How does a small protein grip a surface where glycines and prolines lie among aromatic rings, polar groups and arginines? It must cover the nonpolar patches while finding partners for the polar atoms it buries. That is the problem posed to a 77-residue minibinder by this site on a DNA-binding PadR family transcriptional regulator from Actinomycetes. All structures and effects on binding described here are inferred by computation rather than measured.

Target sequence: MGGGPRMTIPTRLVLEALVGASDRELYGVEIGELATLRSGTVHPILARLEGVGWLTSRWEEIDPQVEGRPPRRYYRLTAEGAVAARAALARAHRPAVAWLRPQVGET

Starting binder sequence: GPSLAERVARIFRREYGYVPELFLRLLAADDDDDDDDDDEDSSDARAIRALKIYANYAGDQGDADGWRIAQWLLDNL

Backbone model:
Amino acid sequence: MGGGPRMTIPTRLVLEALVGASDRELYGVEIGELATLRSGTVHPILARLEGVGWLTSRWEEIDPQVEGRPPRRYYRLTAEGAVAARAALARAHRPAVAWLRPQVGET
Amino acid sequence: GPSLAERVARIFRREYGYVPELFLRLLAADDDDDDDDDDEDSSDARAIRALKIYANYAGDQGDADGWRIAQWLLDNL
């Protein structure tokens, strides 16, 4: 593997959600809904993806006292992350070893 | 003296009424990704990481008290 984050099933689901929505920012609840994961599972994954430079994030620009709620953290794929995520997802869908194919055409 | 994680837990218990379960889980599960093991006692770093993740979670959940306490801790630790 090329040094990206570990491609556990939850990580793959988060990346699929982010790639599918790559034209907008999402916060953790939205990502969890798209990935069918609980927020407590999603947030550690987001932190790891940001730590490796695949995501960037920002706080929502609100005044919590006026709005009566805390700001949300919005995430998006970086340009590098979008490329790396698509490559990692493509690799996860390929056969691990092509030389183990059935004996078809081997002559 | 008490570890950073213990100080954080004490403040949450005092100000929030209990220690958030996500924070505790993240303290316990820092590992397998690098597997260089817990080569280093990075307990302070783990506590700060757990607290940052919890703050983002609390914001998403609309938990004003949890978010405010976490931000205060991050600013004052």

In the starting model, binder helix 3 supplies much of the interface, meeting the target around Gly28, His43 and Arg73. Binder helix 2 lies by target Gly40 and Pro44, while Trp67 in binder helix 4 rests against target Trp59, Pro70 and Pro71. Each round mutates the best design so far and is judged against it.

Round 1. What does Asp33Glu/Ile53Asp/Ala58Pro do to the starting binder?

Result: The combination is predicted to be strongly deleterious and is dropped. No reliable binding pose emerges. In helix 3, Ile53 normally covers target His43, Pro44 and Ala47, where burying an aspartate is probably costly. Proline at 58 may also distort that helix, whereas loop residue Asp33 has no lasting contact to lose.

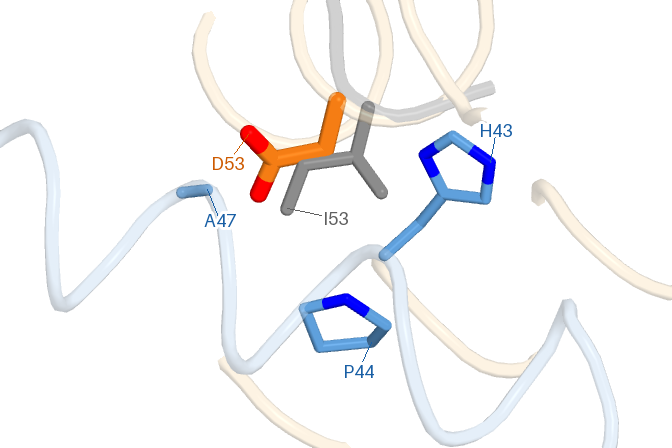
Ile53Asp beside target His43, Pro44 and Ala47, with the old side chain gray, the new one orange and target residues blue. These views use one predicted model apiece and draw its polar contacts as dashes; the discussion ignores those that don't recur across predictions.

Round 2. How does Lys52Arg/Ala55Glu, in helix 3, fare?

Result: A large deleterious effect is predicted, and the variant cannot be placed with confidence. Beforehand, Lys52 has no stable target partner and Ala55 only grazes target Trp59. These sparse contacts do not explain the loss.

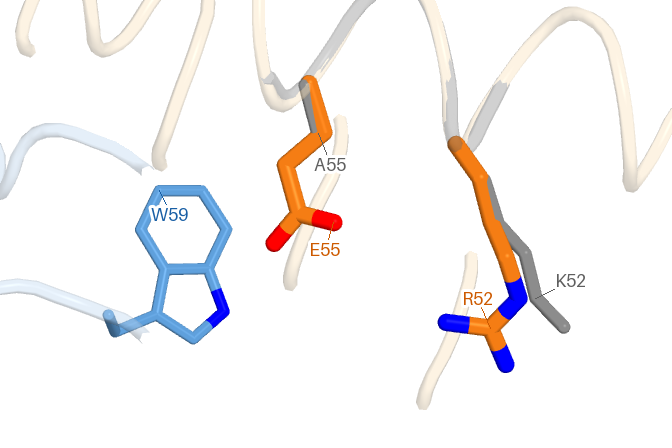
Ala55Glu and Lys52Arg with target Trp59.

Round 3. What follows from Leu22Phe/Asp32Glu/Asp60Ala?

Result: This set is predicted to be highly deleterious, leaving no dependable pose. In the starting binder, Leu22 brushes target Gly40 and Asp32 forms a salt bridge with target Arg6. Asp60, in helix 3, hydrogen-bonds to target His43 and the backbone of target Gly28 and Val29. An alanine side chain cannot make those bonds, a plausible cause that this round does not isolate.

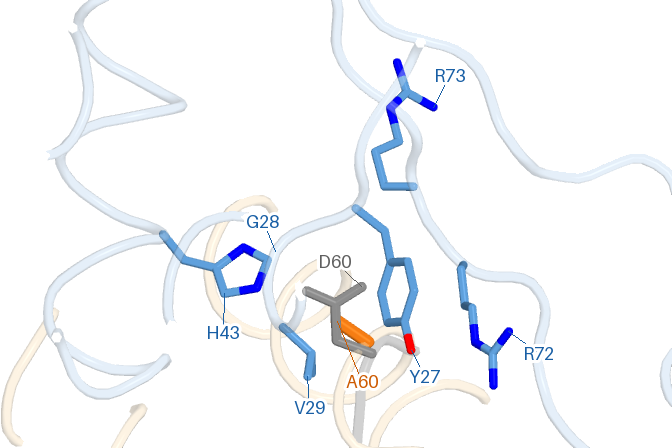
Asp60Ala with target Tyr27, Gly28, Val29 and His43.

Round 4. What is the effect of Arg25Trp/Ile53Ala/Asp63Met?

Result: It is predicted to be severely deleterious, and the binder's placement becomes uncertain. Arg25 in helix 2 had hydrogen-bonded to the backbone of target Gly40, while loop residue Asp63 had skimmed target Pro70. Alanine at 53 may be too small to cover the patch that isoleucine occupies, though the other mutations could contribute.

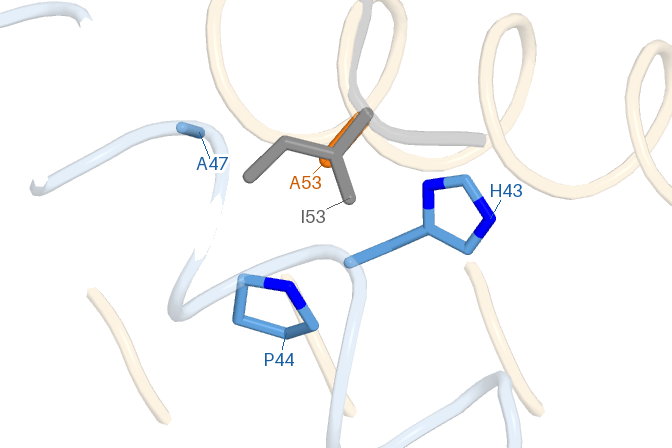
Ile53Ala with target His43, Pro44 and Ala47.

Round 5. How does the binder respond to Asp33Glu/Tyr57His/Gln71Leu?

Result: The prediction is strongly deleterious, with no convincing complex. Tyr57 in helix 3 normally lies against target Ser39, Gly40 and His43, and the smaller histidine ring may cover them poorly. Gln71 in helix 4 has only a glancing contact with target Trp59 to lose.

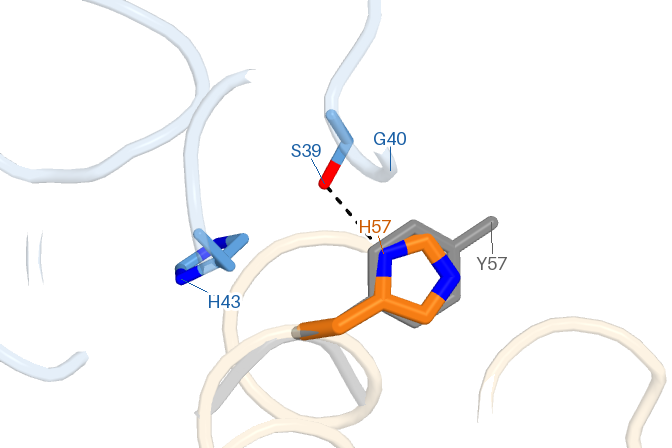
Tyr57His with target Ser39, Gly40 and His43.

Round 6. What happens with Leu22Phe/Asp30Pro/Asp32Glu?

Result: The set is predicted to be beneficial, and all three mutations are carried forward. Phe22 in helix 2 settles onto target Gly40, which leucine hardly reached. Glycine leaves its backbone exposed, so a flat ring may suit it. Pro30 and Glu32, in the loop, make no persistent contact.

The gain comes despite losing the salt bridge to target Arg6, the bond from binder Arg25 to target Gly40, and the contact of binder Leu26 with target Pro44. Round 3 shares two of these mutations, which points to Asp60Ala as the likely problem there.

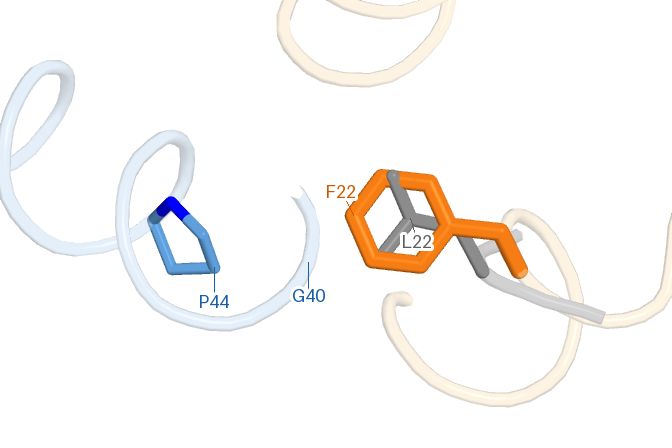
Leu22Phe with target Gly40 and Pro44.

Round 7. What does Tyr57Leu/Ala58Ile do?

Result: The pair is predicted to be highly deleterious and yields no trustworthy pose. Leucine removes the ring resting on target Ser39 and His43, so tyrosine's shape may matter. The branched isoleucine might also fit poorly where Ala58 just reaches target Pro70.

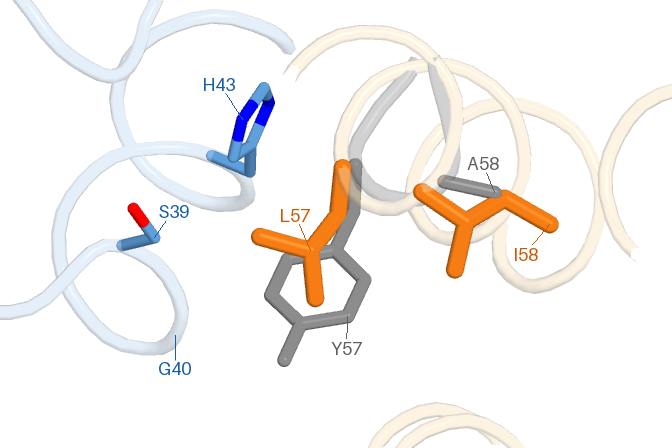
Tyr57Leu and Ala58Ile with target Ser39, Gly40 and His43.

Round 8. How does Asp31Glu/Ala64Gly/Gln71Glu compare?

Result: A large deleterious effect is predicted, without a settled pose. In the best design so far, loop residue Asp31 forms a salt bridge with target Arg48; glutamate keeps the charge but changes the reach. Ala64 and Gln71 only graze the target, although glycine could loosen their helix. The cause remains unclear.

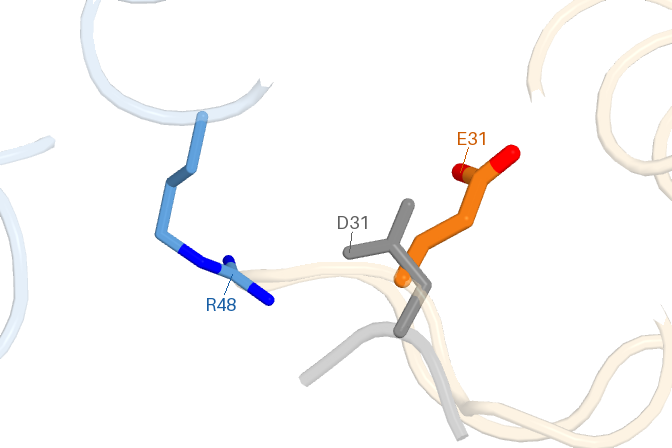
Asp31Glu with target Arg48.

Round 9. What comes of Ala55Lys/Gly59Pro/Ala64Gly?

Result: These mutations are predicted to be severely deleterious, and no reliable complex forms in the model. Gly59 in helix 3 sits lightly against the target loop from Pro70 to Arg72. Proline adds bulk and lacks a backbone hydrogen-bond donor, so it may deform the helix beside binder Asp60. Its effect cannot be separated from the other two.

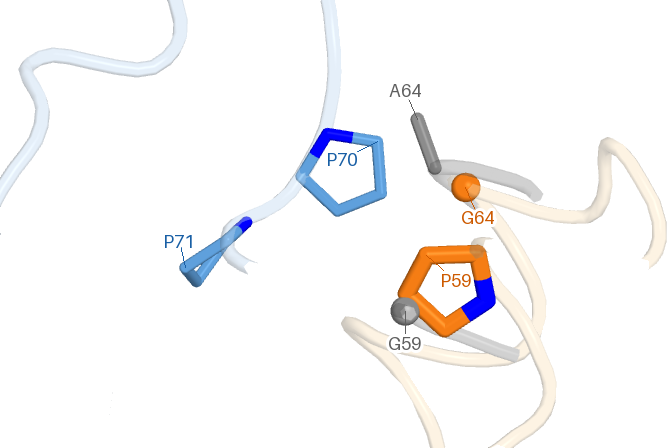
Gly59Pro and Ala64Gly with target Pro70 and Pro71.

Round 10. What is the outcome of Asp33Trp/Tyr57Gln/Asp60Trp?

Result: It is predicted to be strongly deleterious, with the pose unresolved. The binder gives up both the Tyr57 ring and the Asp60 carboxylate that bonds to target Gly28 and His43. Tryptophan cannot accept those hydrogen bonds and may be too large for the space.

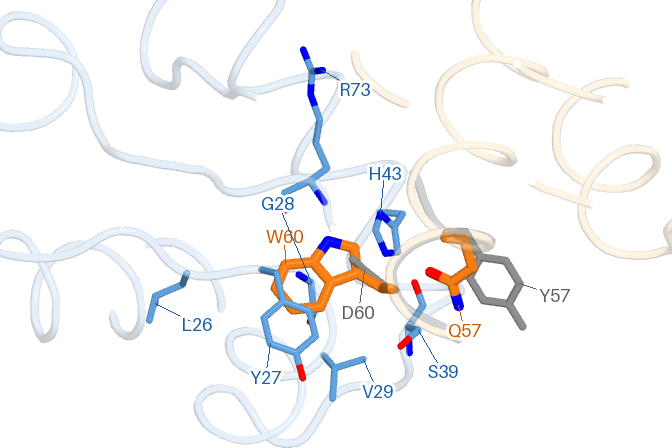
Asp60Trp and Tyr57Gln with target Tyr27, Gly28, Val29, Ser39 and His43.

Round 11. How does Ala29Met/Asn56Ser fare?

Result: The pair is predicted to be beneficial and joins the best design so far. Met29 reaches from the binder loop to target Pro44, where alanine had no lasting contact. Ser56 in helix 3 keeps asparagine's contact with target Arg73 and its hydrogen bond to target Tyr75. Binder Ala55 also now rests on target Trp59. Added nonpolar contact may explain the gain, but neither mutation is tested alone.

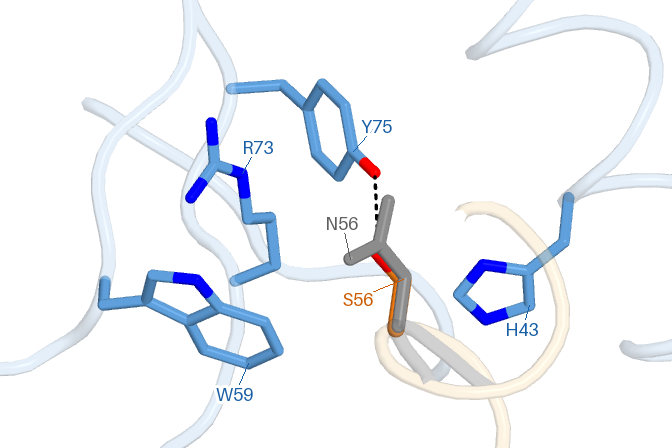
Asn56Ser with target His43, Trp59, Arg73 and Tyr75.

Round 12. What follows from Leu24Gln/Ala55Glu?

Result: Together they are predicted to be highly deleterious, giving no credible pose. Ala55 had been lying against target Trp59, while Leu24 in helix 2 had no regular target partner. Losing that leucine might weaken the binder's own fold, but the contacts do not settle the cause.

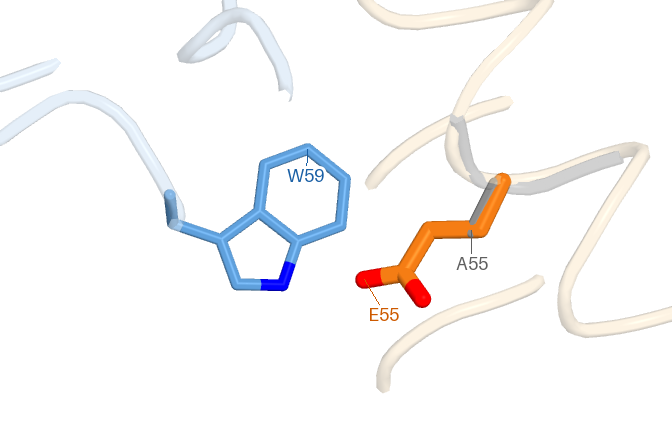
Ala55Glu with target Trp59.

Round 13. What happens with Asp60Ala/Ala64Leu?

Result: The predicted effect is strongly deleterious, and the binder has no assured placement. As in round 3, alanine removes the group that bonds to target Gly28, Val29 and His43. This supports a central role for Asp60, although a bulkier residue at 64, near target Pro70, may also cost something.

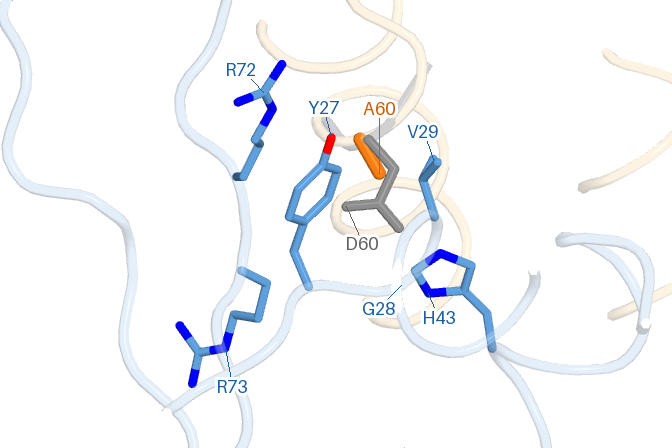
Asp60Ala with target Tyr27, Gly28, Val29 and His43.

Round 14. What does Pro30Phe/Gln61Arg/Ala64Asp do?

Result: The trio is predicted to be severely deleterious, leaving the complex undefined. Gln61 in helix 3 had hydrogen-bonded to target Ser39, a geometry that the longer, charged arginine may not reproduce. Pro30 and Ala64 had only skimmed target Arg48 and Pro70, respectively, but their replacements may share responsibility.

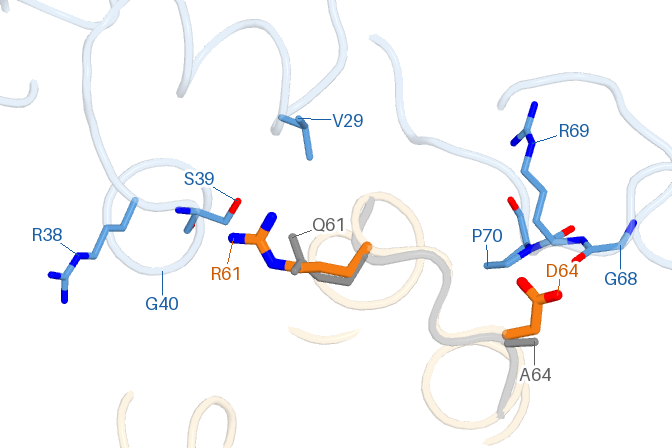
Gln61Arg and Ala64Asp with target Arg38, Ser39, Arg69 and Pro70.

Round 15. How does the binder respond to Phe22Arg/Ala55Gln/Ala58Lys?

Result: A large deleterious effect is predicted. Arg22 only brushes target Gly40, which phenylalanine had covered. Gln55 still lies on target Trp59, and Lys58, like alanine, scarcely meets target Pro70. The hydrogen bonds from binder Ser56 to target Tyr75 and from binder Gln61 to target Ser39 both disappear. These losses, and perhaps added positive charge near an arginine-rich surface, could account for the decline.

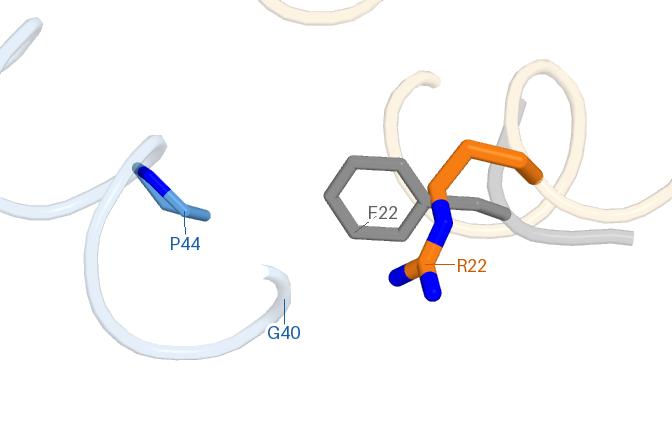
Phe22Arg with target Gly40 and Pro44.

Round 16. What comes of Glu15Asp/Ala55Glu/Trp72Arg?

Result: This combination is predicted to be beneficial, and all three mutations are kept. Glu55 rests on target Trp59 as alanine did. Binder positions 15 in helix 1 and 72 in helix 4 have no stable target contact before or after, and Ser56 loses its bond to target Tyr75, so the contacts do not explain the gain. Ala55Glu also appears in rounds 2 and 12, suggesting that the accompanying mutations matter greatly.

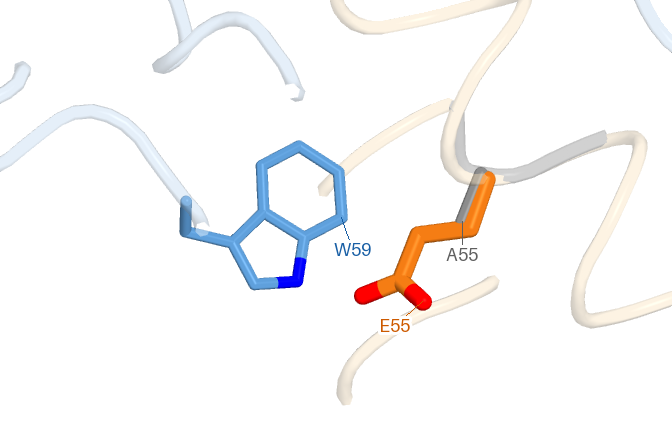
Ala55Glu with target Trp59.

Round 17. What is the effect of Ser43Gln/Gln71Lys?

Result: It is predicted to be roughly neutral, and the pair is not adopted. Neither binder position, in helices 3 and 4 respectively, engages the target steadily before or after, which may be why these polar swaps are tolerated.

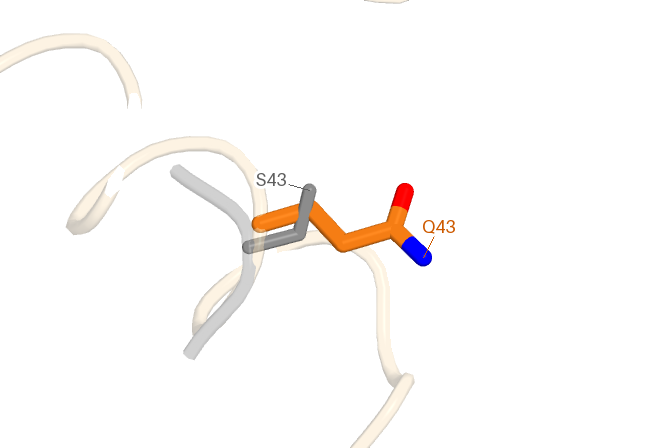
Ser43Gln, with no target residue near enough to draw.

Round 18. How does Tyr18Arg/Asp35Pro/Asp41Ala compare?

Result: The prediction is essentially neutral, so the best design so far stands. Binder loop positions 18 and 35 and helix 3 position 41 lack lasting target contacts in either version, consistent with their tolerance of changes in charge and shape.

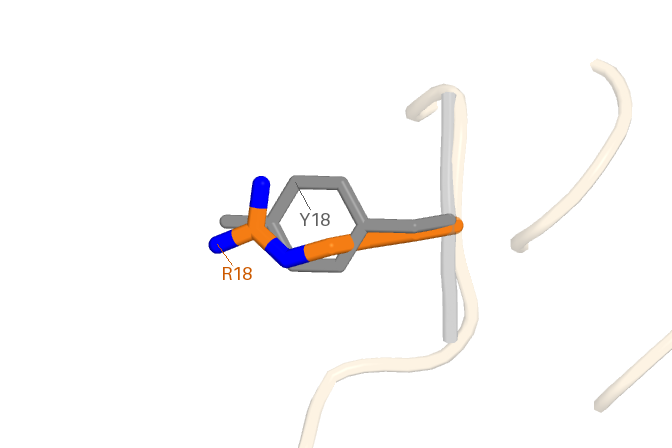
Tyr18Arg, with no target residue near enough to draw.

Round 19. What happens with Glu32Gln/Ile53Phe/Ala64Gln?

Result: The set is predicted to be strongly deleterious and gives no dependable pose. Glu32 had only grazed target Arg6 and Arg48, and Ala64 target Pro70. Ile53 had substantial contact with target His43, Pro44 and Ala47, where phenylalanine, though nonpolar, may be too bulky. With rounds 1 and 4, this suggests that both size and polarity matter there.

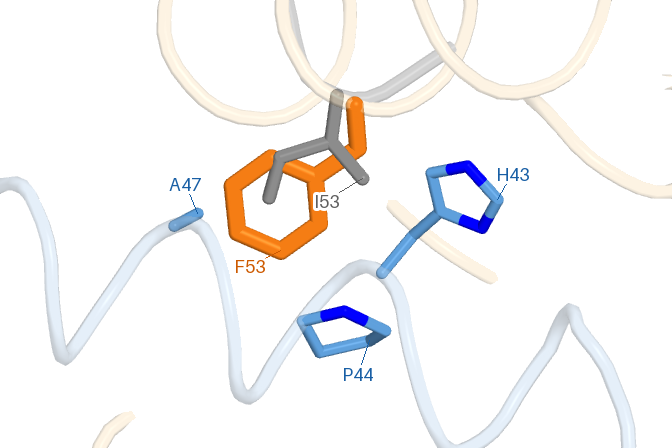
Ile53Phe with target His43, Pro44 and Ala47.

The best design overall comes from round 16 and is predicted to be a large improvement on the start. It carries Glu15Asp/Leu22Phe/Ala29Met/Asp30Pro/Asp32Glu/Ala55Glu/Asn56Ser/Trp72Arg.

Final binder sequence: GPSLAERVARIFRRDYGYVPEFFLRLLAMPDEDDDDDDDEDSSDARAIRALKIYESYAGDQGDADGWRIAQRLLDNL

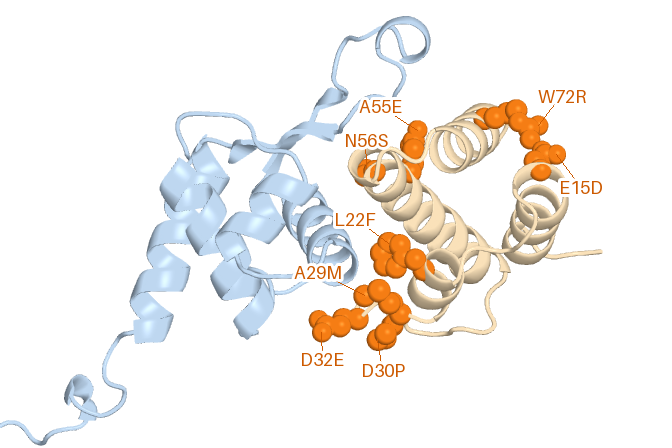
The final complex, with the target pale blue, the binder pale orange and side chains that differ from the start as orange spheres.

The predictions favor a binder built around helix 3. It offers a medium-sized nonpolar Ile53 to target His43, Pro44 and Ala47, and an aromatic Tyr57 to target Ser39 and His43. The short carboxylate of binder Asp60 bonds to target His43 and the backbone of Gly28 and Val29, while the amide of binder Gln61 bonds to target Ser39. A small polar Ser56 meets target Arg73, and binder position 55 can contact target Trp59 as alanine or glutamate.

Around that core, the favored design sets a flat Phe22 on target Gly40 and a flexible, nonpolar Met29 on target Pro44. Binder Trp67, never mutated, spreads its broad ring across target Trp59, Pro64, Pro70 and Pro71.

Because mutations always come in groups here, each preference is an inference. Within that limit, the predictions argue against removing the carboxylate at binder position 60, replacing Tyr57, or making position 53 charged, smaller or bulkier. They also discourage proline at 58 or 59, arginine at 22 or 61, and replacement of the small Ala64 beside target Pro70.